# Variants of a minibinder against a Stappiaceae head-tail adaptor protein

The target is a head-tail adaptor protein from Stappiaceae.

Target sequence: MRAGAYRVPVILQRPLETRSASGDITTTYEAAGSVFAALRLKSQSERFADSRSASSKTWEIRLRPFSGLAGGWRILFGTRVLRVLSVCDPTGLRRELLCETEEESP

Starting binder sequence: SARQTGDQIREHAREAPSAENRAHFKDLARRFEVGSPAEQREIFQEFLARVARIIQDELAAAQ

Here is the predicted structure of the unmutated complex.
Amino acid sequence: MRAGAYRVPVILQRPLETRSASGDITTTYEAAGSVFAALRLKSQSERFADSRSASSKTWEIRLRPFSGLAGGWRILFGTRVLRVLSVCDPTGLRRELLCETEEESP
Amino acid sequence: SARQTGDQIREHAREAPSAENRAHFKDLARRFEVGSPAEQREIFQEFLARVARIIQDELAAAQ
């Protein structure tokens, strides 16, 4: 687990709120850094609504502590964009963060 | 922070899979350490662009 766990380079993106002249708020993203992480596909589900073809992937991402990383951030892995839903320290030992993420569809 | 960014580049200098990429990140880390704030921002962008390219190349090779 230790030596080989964090093998995948990822780019972490911090959300930025941009306010228009009319007061509308939009969210953009800036790169905050790049680290090595471990990725695990947690689940893949098909949404059976009117479309009946939509799918959703949830990933667990593990990495060393990274300041400010929280829900609302994005993690880039290749062409995949993973929206961070939550971040926790799974052991409480301040050695690892566990991110629950949802892959954004194209 | 500049300290965190330097640490990230040095990590890539150790862990990148190819010798060419490790050497490149090692050079970036050295230049980042002694660079002005403007130079550090430019080196950070170069760092991220190289990481993105490495990830892209690995995905293409896996196909």

All structures and effects described here are computational predictions of the binding interface, not measurements.

## 1. Q8N, E11Y, F44H and L48H

With Q8N, E11Y, F44H and L48H, computed binding goes down sharply from the starting design. All four original residues touch one target strand. On the binder's first helix, Gln8 hydrogen-bonds to the backbone of target Ser34, and Glu11 lies against target Phe36. On its third helix, Phe44 and Leu48 cover target Gly33. The variant cannot be placed reliably, and the loss cannot be assigned to any one edit.

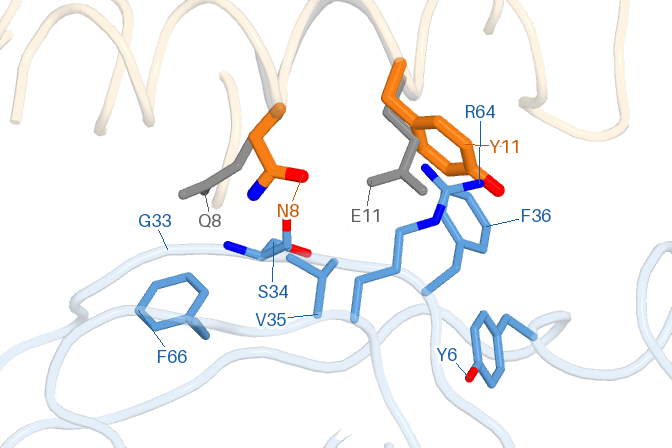
Q8N and E11Y laid onto the earlier pose near target Ser34 and Phe36, with old side chains gray, new ones orange and target residues blue. Here and below, any dashes link polar atoms that lie close in one sampled model; some don't hold up in repeat predictions, and the text doesn't count them.

## 2. V51H

V51H is strongly disfavored by the calculation. In the starting design, still the best so far, binder Val51 sits against target Ile11 and Ser34. Histidine gives no dependable bound arrangement, perhaps because its ring is too large for a space that accommodates valine.

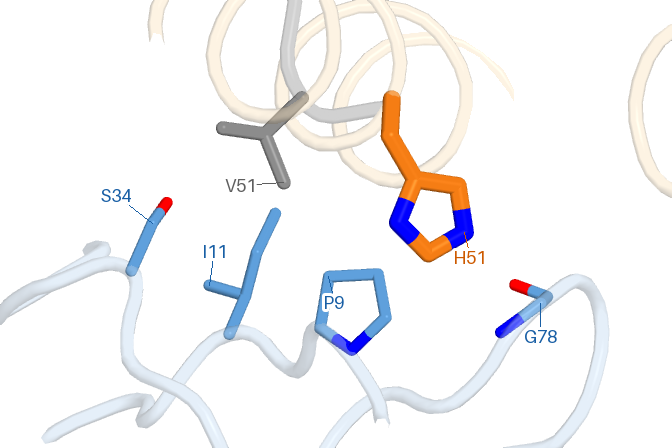
V51H beside target Pro9, Ile11 and Ser34.

## 3. Q8V

The predicted effect of Q8V is large and negative. Binder Gln8 touches target Gly33 and Val35 while hydrogen-bonding to the Ser34 backbone. Valine is shorter and has no polar side-chain group, and the variant's position on the target is uncertain. This single edit suggests that glutamine's reach, its amide or both are important.

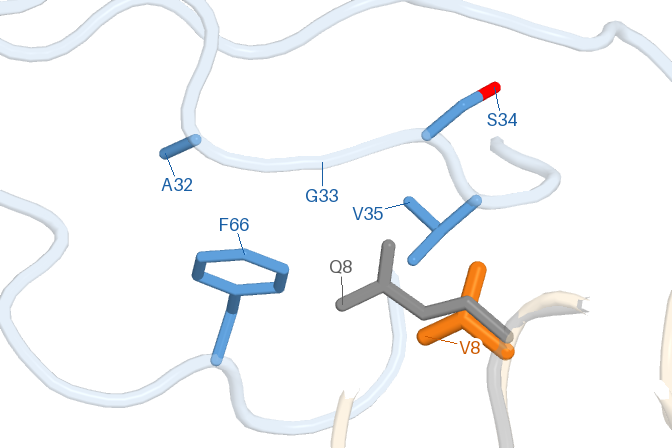
Q8V laid onto the earlier pose, with target Gly33, Ser34 and Val35.

## 4. H24F, F25L, I55Q and Q56E

Together, H24F, F25L, I55Q and Q56E are computed to be highly unfavorable. Of the replaced binder residues, only Ile55 makes consistent contact, resting on target Pro9, Phe77 and Gly78. A polar amide probably suits this largely nonpolar patch poorly. However, no reliable complex emerges, and the other edits could disturb the binder's own helices.

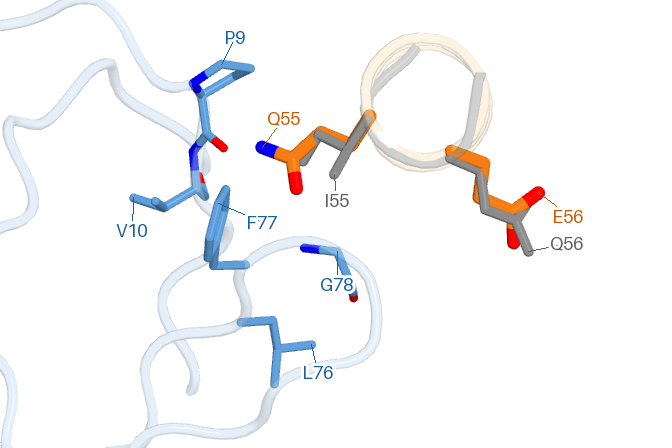
I55Q and Q56E superimposed on the earlier pose, near target Pro9, Phe77 and Gly78.

## 5. H12S

With H12S, computed binding goes down steeply. Binder His12 hydrogen-bonds to target Ser34 and lies along Ser34, Val35 and Phe36. Serine can also form hydrogen bonds, but it is probably too short to reach the same partner or cover this stretch of strand. The model finds no convincing placement for the variant.

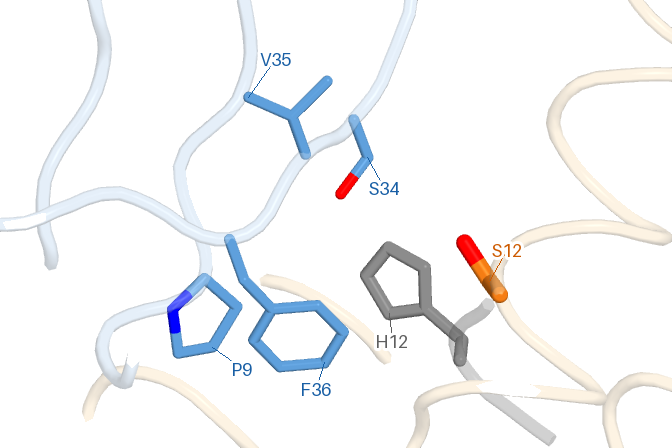
H12S facing target Ser34, Val35 and Phe36.

## 6. F47T and I55E

The pair F47T and I55E is heavily disfavored by the calculation. The first edit removes the binder ring that rests on target Ser34, and the second puts a carboxylate where isoleucine meets target Pro9 and Phe77. Lost packing or the cost of burying a charge could each be responsible, but the bound geometry is too uncertain to tell.

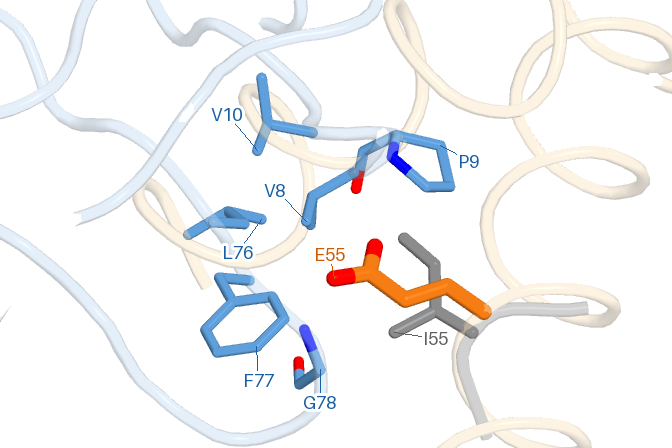
I55E laid onto the earlier pose, with target Pro9, Phe77 and Gly78.

## 7. V51S

V51S has a strongly negative predicted effect. Serine lacks the branched shape with which binder Val51 meets target Ile11 and Ser34, and no trustworthy pose results. Taken with the histidine variant, this suggests that the position is sensitive to side-chain size and shape.

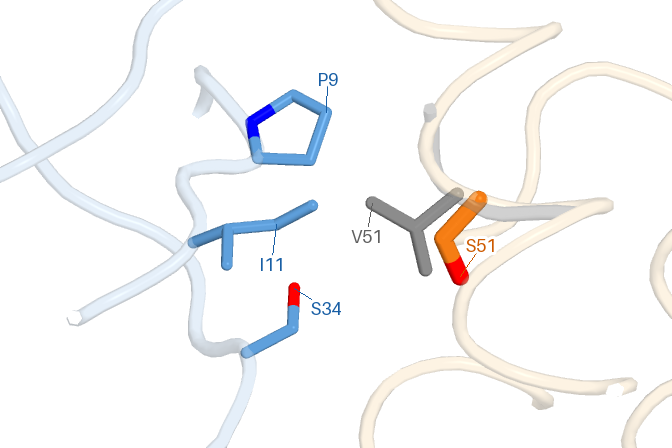
V51S superimposed on the earlier pose, beside target Pro9, Ile11 and Ser34.

## 8. Q45N and V51T

Combining Q45N with V51T is computed to be very unfavorable, so the starting design remains the best so far. Binder Gln45 has no lasting target contact. Threonine keeps the shape of Val51 but exchanges a methyl for a hydroxyl, which might be costly beside target Ile11 in this particular design. The variant has no well-defined placement, and the two edits cannot be separated.

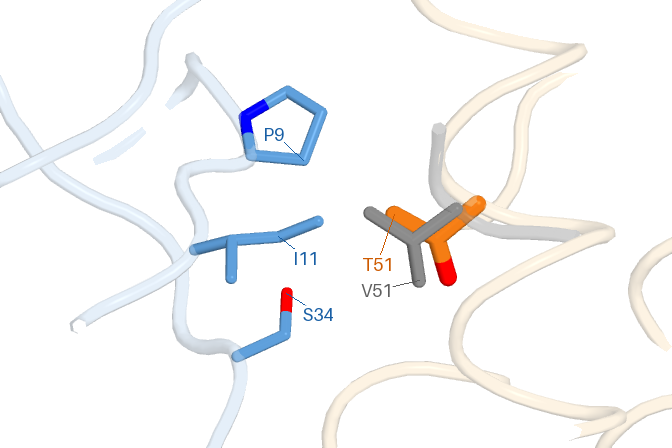
V51T laid onto the earlier pose, near target Pro9, Ile11 and Ser34.

## 9. A52Q

With A52Q, computed binding goes up, and the edit is carried forward. Binder Ala52 only grazes target Ile11, whereas the longer glutamine brushes both Ile11 and Gly78. The extra reach may help, although such light contacts do not fully explain the gain.

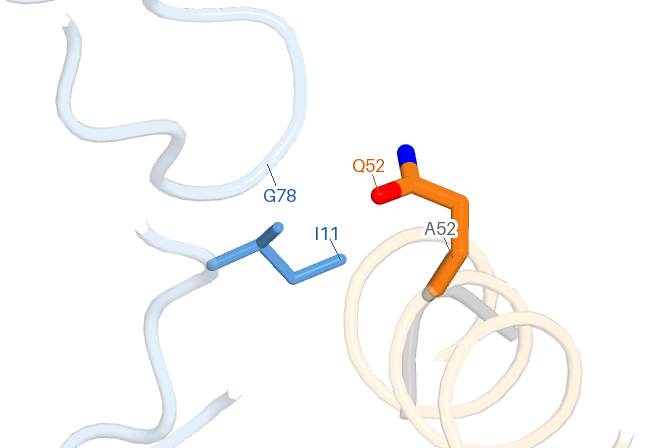
A52Q beside target Ile11 and Gly78.

## 10. E33R and E58M

Adding E33R and E58M is strongly favored by the calculation, and both join A52Q in the best design so far. Neither original glutamate holds a target contact, nor does the new Arg33, but binder Met58 settles against target Pro9. Binder Leu59 also shifts from target Gly78 to Phe77. A flexible, nonpolar methionine suits the proline ring and plausibly extends the hydrophobic interface, though an indirect contribution from Arg33 cannot be excluded.

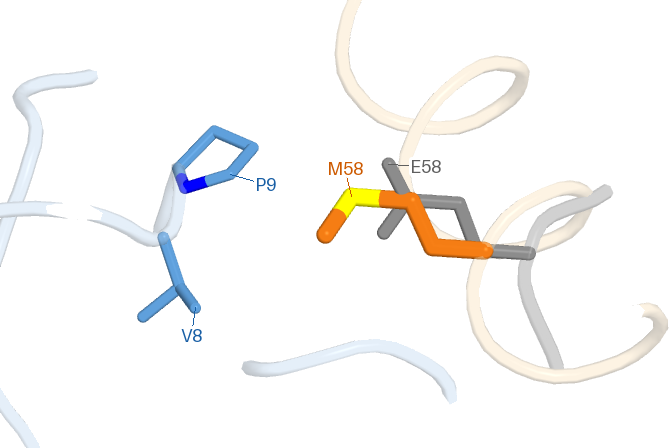
E58M next to target Val8 and Pro9.

## 11. F44N

When F44N is made in the best design so far, computed binding goes down markedly. Binder Phe44 covers target Ala31 and Gly33, whereas asparagine maintains no contact. Such small target residues leave the strand exposed, so a broad aromatic ring probably fills space that a short amide cannot. Binder Gln8 picks up a contact with target Gly33, which does not make up the loss.

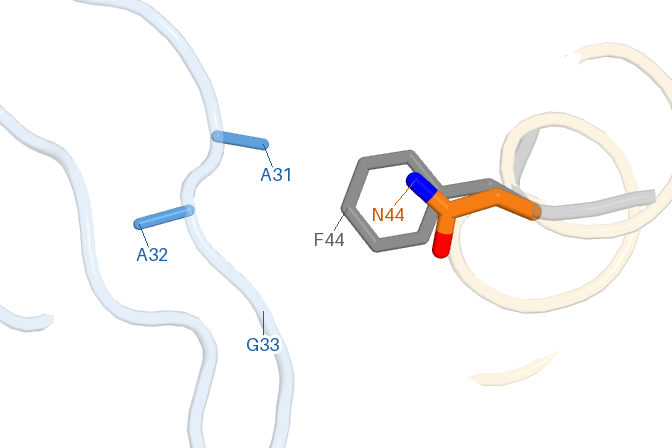
F44N opposite target Ala31, Ala32 and Gly33.

## 12. V51H, I54Y, I55L and L59Y

For V51H, I54Y, I55L and L59Y, the predicted effect is negative by a wide margin. Before the edits, binder Val51 meets target Ile11 and Ser34, Ile54 skims target Pro9, and Ile55 and Leu59 share target Phe77. Three new rings may crowd this face of the helix, and the complex is no longer predicted with confidence. V51H is already disfavored alone in design 2, so little can be concluded about the other edits.

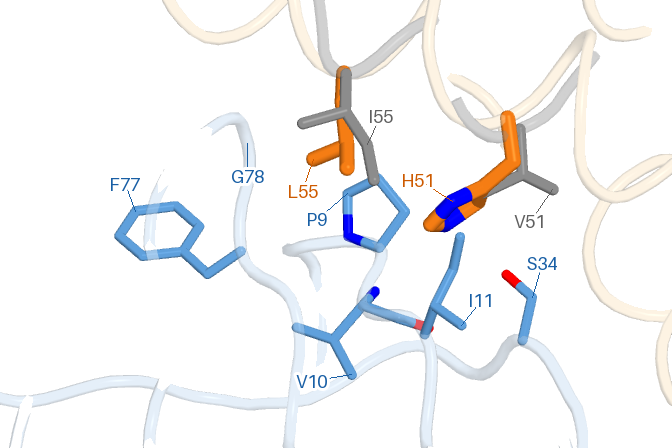
V51H and I55L with target Pro9, Ile11, Ser34 and Phe77.

## 13. H12N and F47I

H12N with F47I is computed to be strongly unfavorable. Both edits remove binder rings that touch target Ser34, and the variant's placement is unresolved. Asparagine can mimic some of histidine's hydrogen bonding but, like serine, offers less packing surface. That may contribute, although the loss of Phe47 could matter as much.

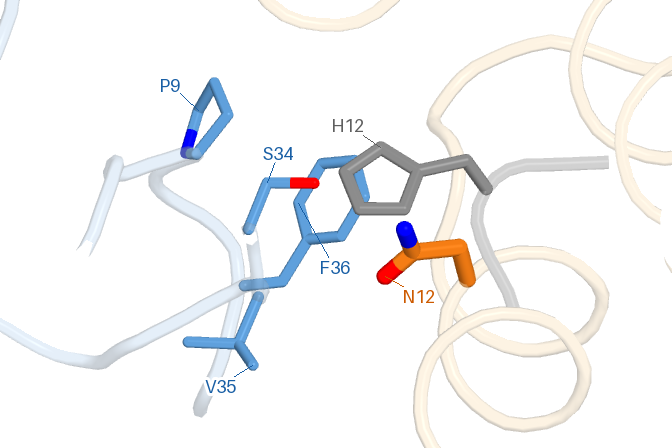
H12N near target Ser34, Val35 and Phe36.

## 14. Q8E and F44L

With Q8E and F44L, computed binding goes down substantially. Glutamate matches the length of binder Gln8, but in its charged form its side chain cannot donate a hydrogen bond, which may compromise the link to the target Ser34 backbone. Leucine lacks the flat face that Phe44 presents to target Ala31 and Gly33. Without a dependable model of the complex, both explanations are tentative.

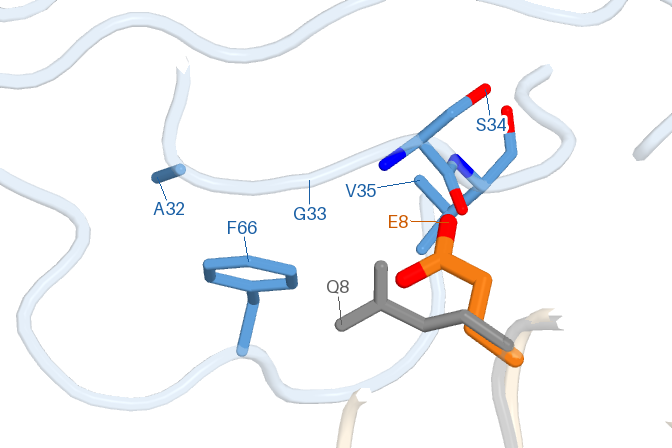
Q8E superimposed on the earlier pose, with target Gly33, Ser34 and Val35.

## 15. Q4Y and Q8T

The design carrying Q4Y and Q8T is greatly disfavored by the calculation. Binder Gln4 has only a glancing contact with target Ser67, while Gln8 supplies the bond to the target Ser34 backbone. Threonine may be too short to keep that bond, in line with the asparagine and valine variants. No clear binding pose emerges, and the bulky tyrosine may also contribute.

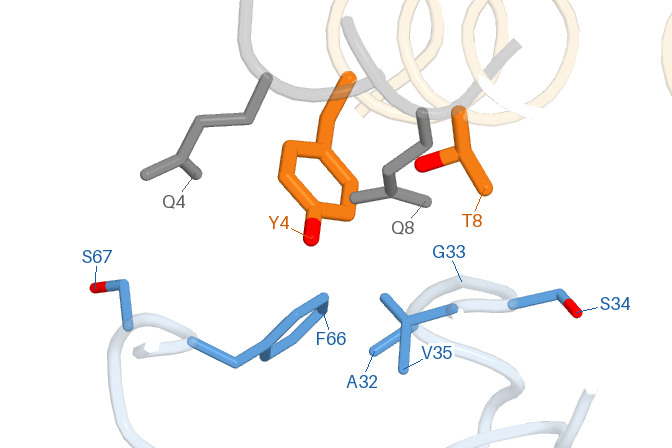
Q8T and Q4Y near target Ser34, Val35, Phe66 and Ser67.

## 16. N21H, K26R, V51T and I54V

The predicted effect of N21H, K26R, V51T and I54V is positive relative to design 10, and all four are kept. Binder positions 21 and 26 have no stable target contact before or after, and Val54, like isoleucine, only grazes target Pro9. Thr51 rests on target Pro9, in place of valine's contacts with Ile11 and Ser34. Elsewhere, binder Glu11 gains a hydrogen bond to the target Phe36 backbone, Gln8 meets target Val35, and Gln52 closes against target Ile11, while Leu48 leaves target Gly33.

These shifts suggest a modest reseating of the binder, for which no single edit can be credited. V51T also appears in the strongly disfavored design 8, so either its effect depends on the surrounding sequence or the accompanying edits decide the outcomes.

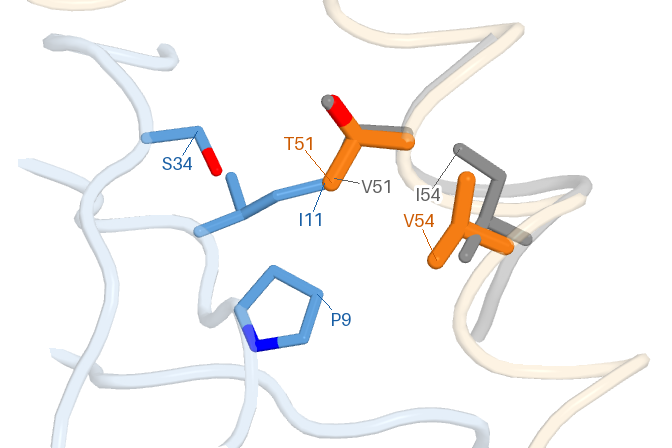
V51T and I54V beside target Pro9, Ile11 and Ser34.

## The final design and what the predictions favor

Design 16 is the best overall, with a confidently predicted interface and computed binding far above that of the start. It carries N21H, K26R, E33R, V51T, A52Q, I54V and E58M.

Final binder sequence: SARQTGDQIREHAREAPSAEHRAHFRDLARRFRVGSPAEQREIFQEFLARTQRVIQDMLAAAQ

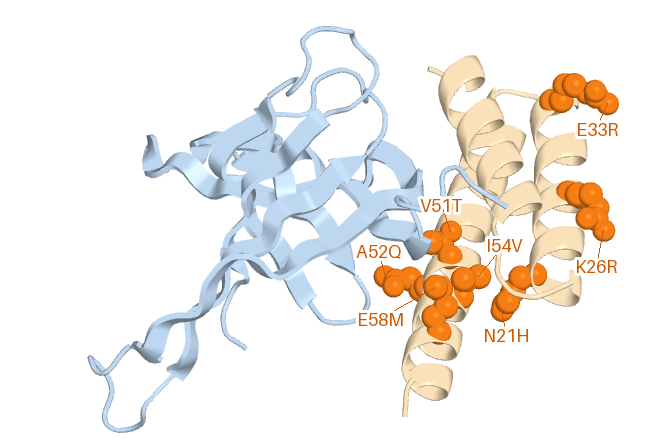
The whole final complex, with the target pale blue, the binder pale orange and side chains that differ from the start as orange spheres.

Along the target strand from Ala31 to Phe36, the predictions favor hydrogen bonds combined with broad packing surfaces. Binder Gln8 offers a long, neutral amide to the target Ser34 backbone, His12 provides a hydrogen-bonding ring over Ser34 to Phe36, and Phe44 lays an aromatic face across Ala31 to Gly33. Single edits support the importance of all three. Binder Glu11 and Glu15 meet target Phe36, and Phe47 meets target Ser34, but their separate contributions are untested.

Around target Val8, Pro9, Ile11 and Phe77, the predictions favor mostly nonpolar coverage from binder Leu48, Ile55, Met58 and Leu59, with glutamine preferred to alanine at position 52. Position 51 appears to suit a compact, branched residue: valine, or threonine in the final context.

The calculations argue against shortening the side chains at binder positions 8, 12 and 44, and against histidine or serine at 51. Polar or charged residues at 55 and loss of the ring at 47 also appear disfavored, though that evidence comes only from combined edits.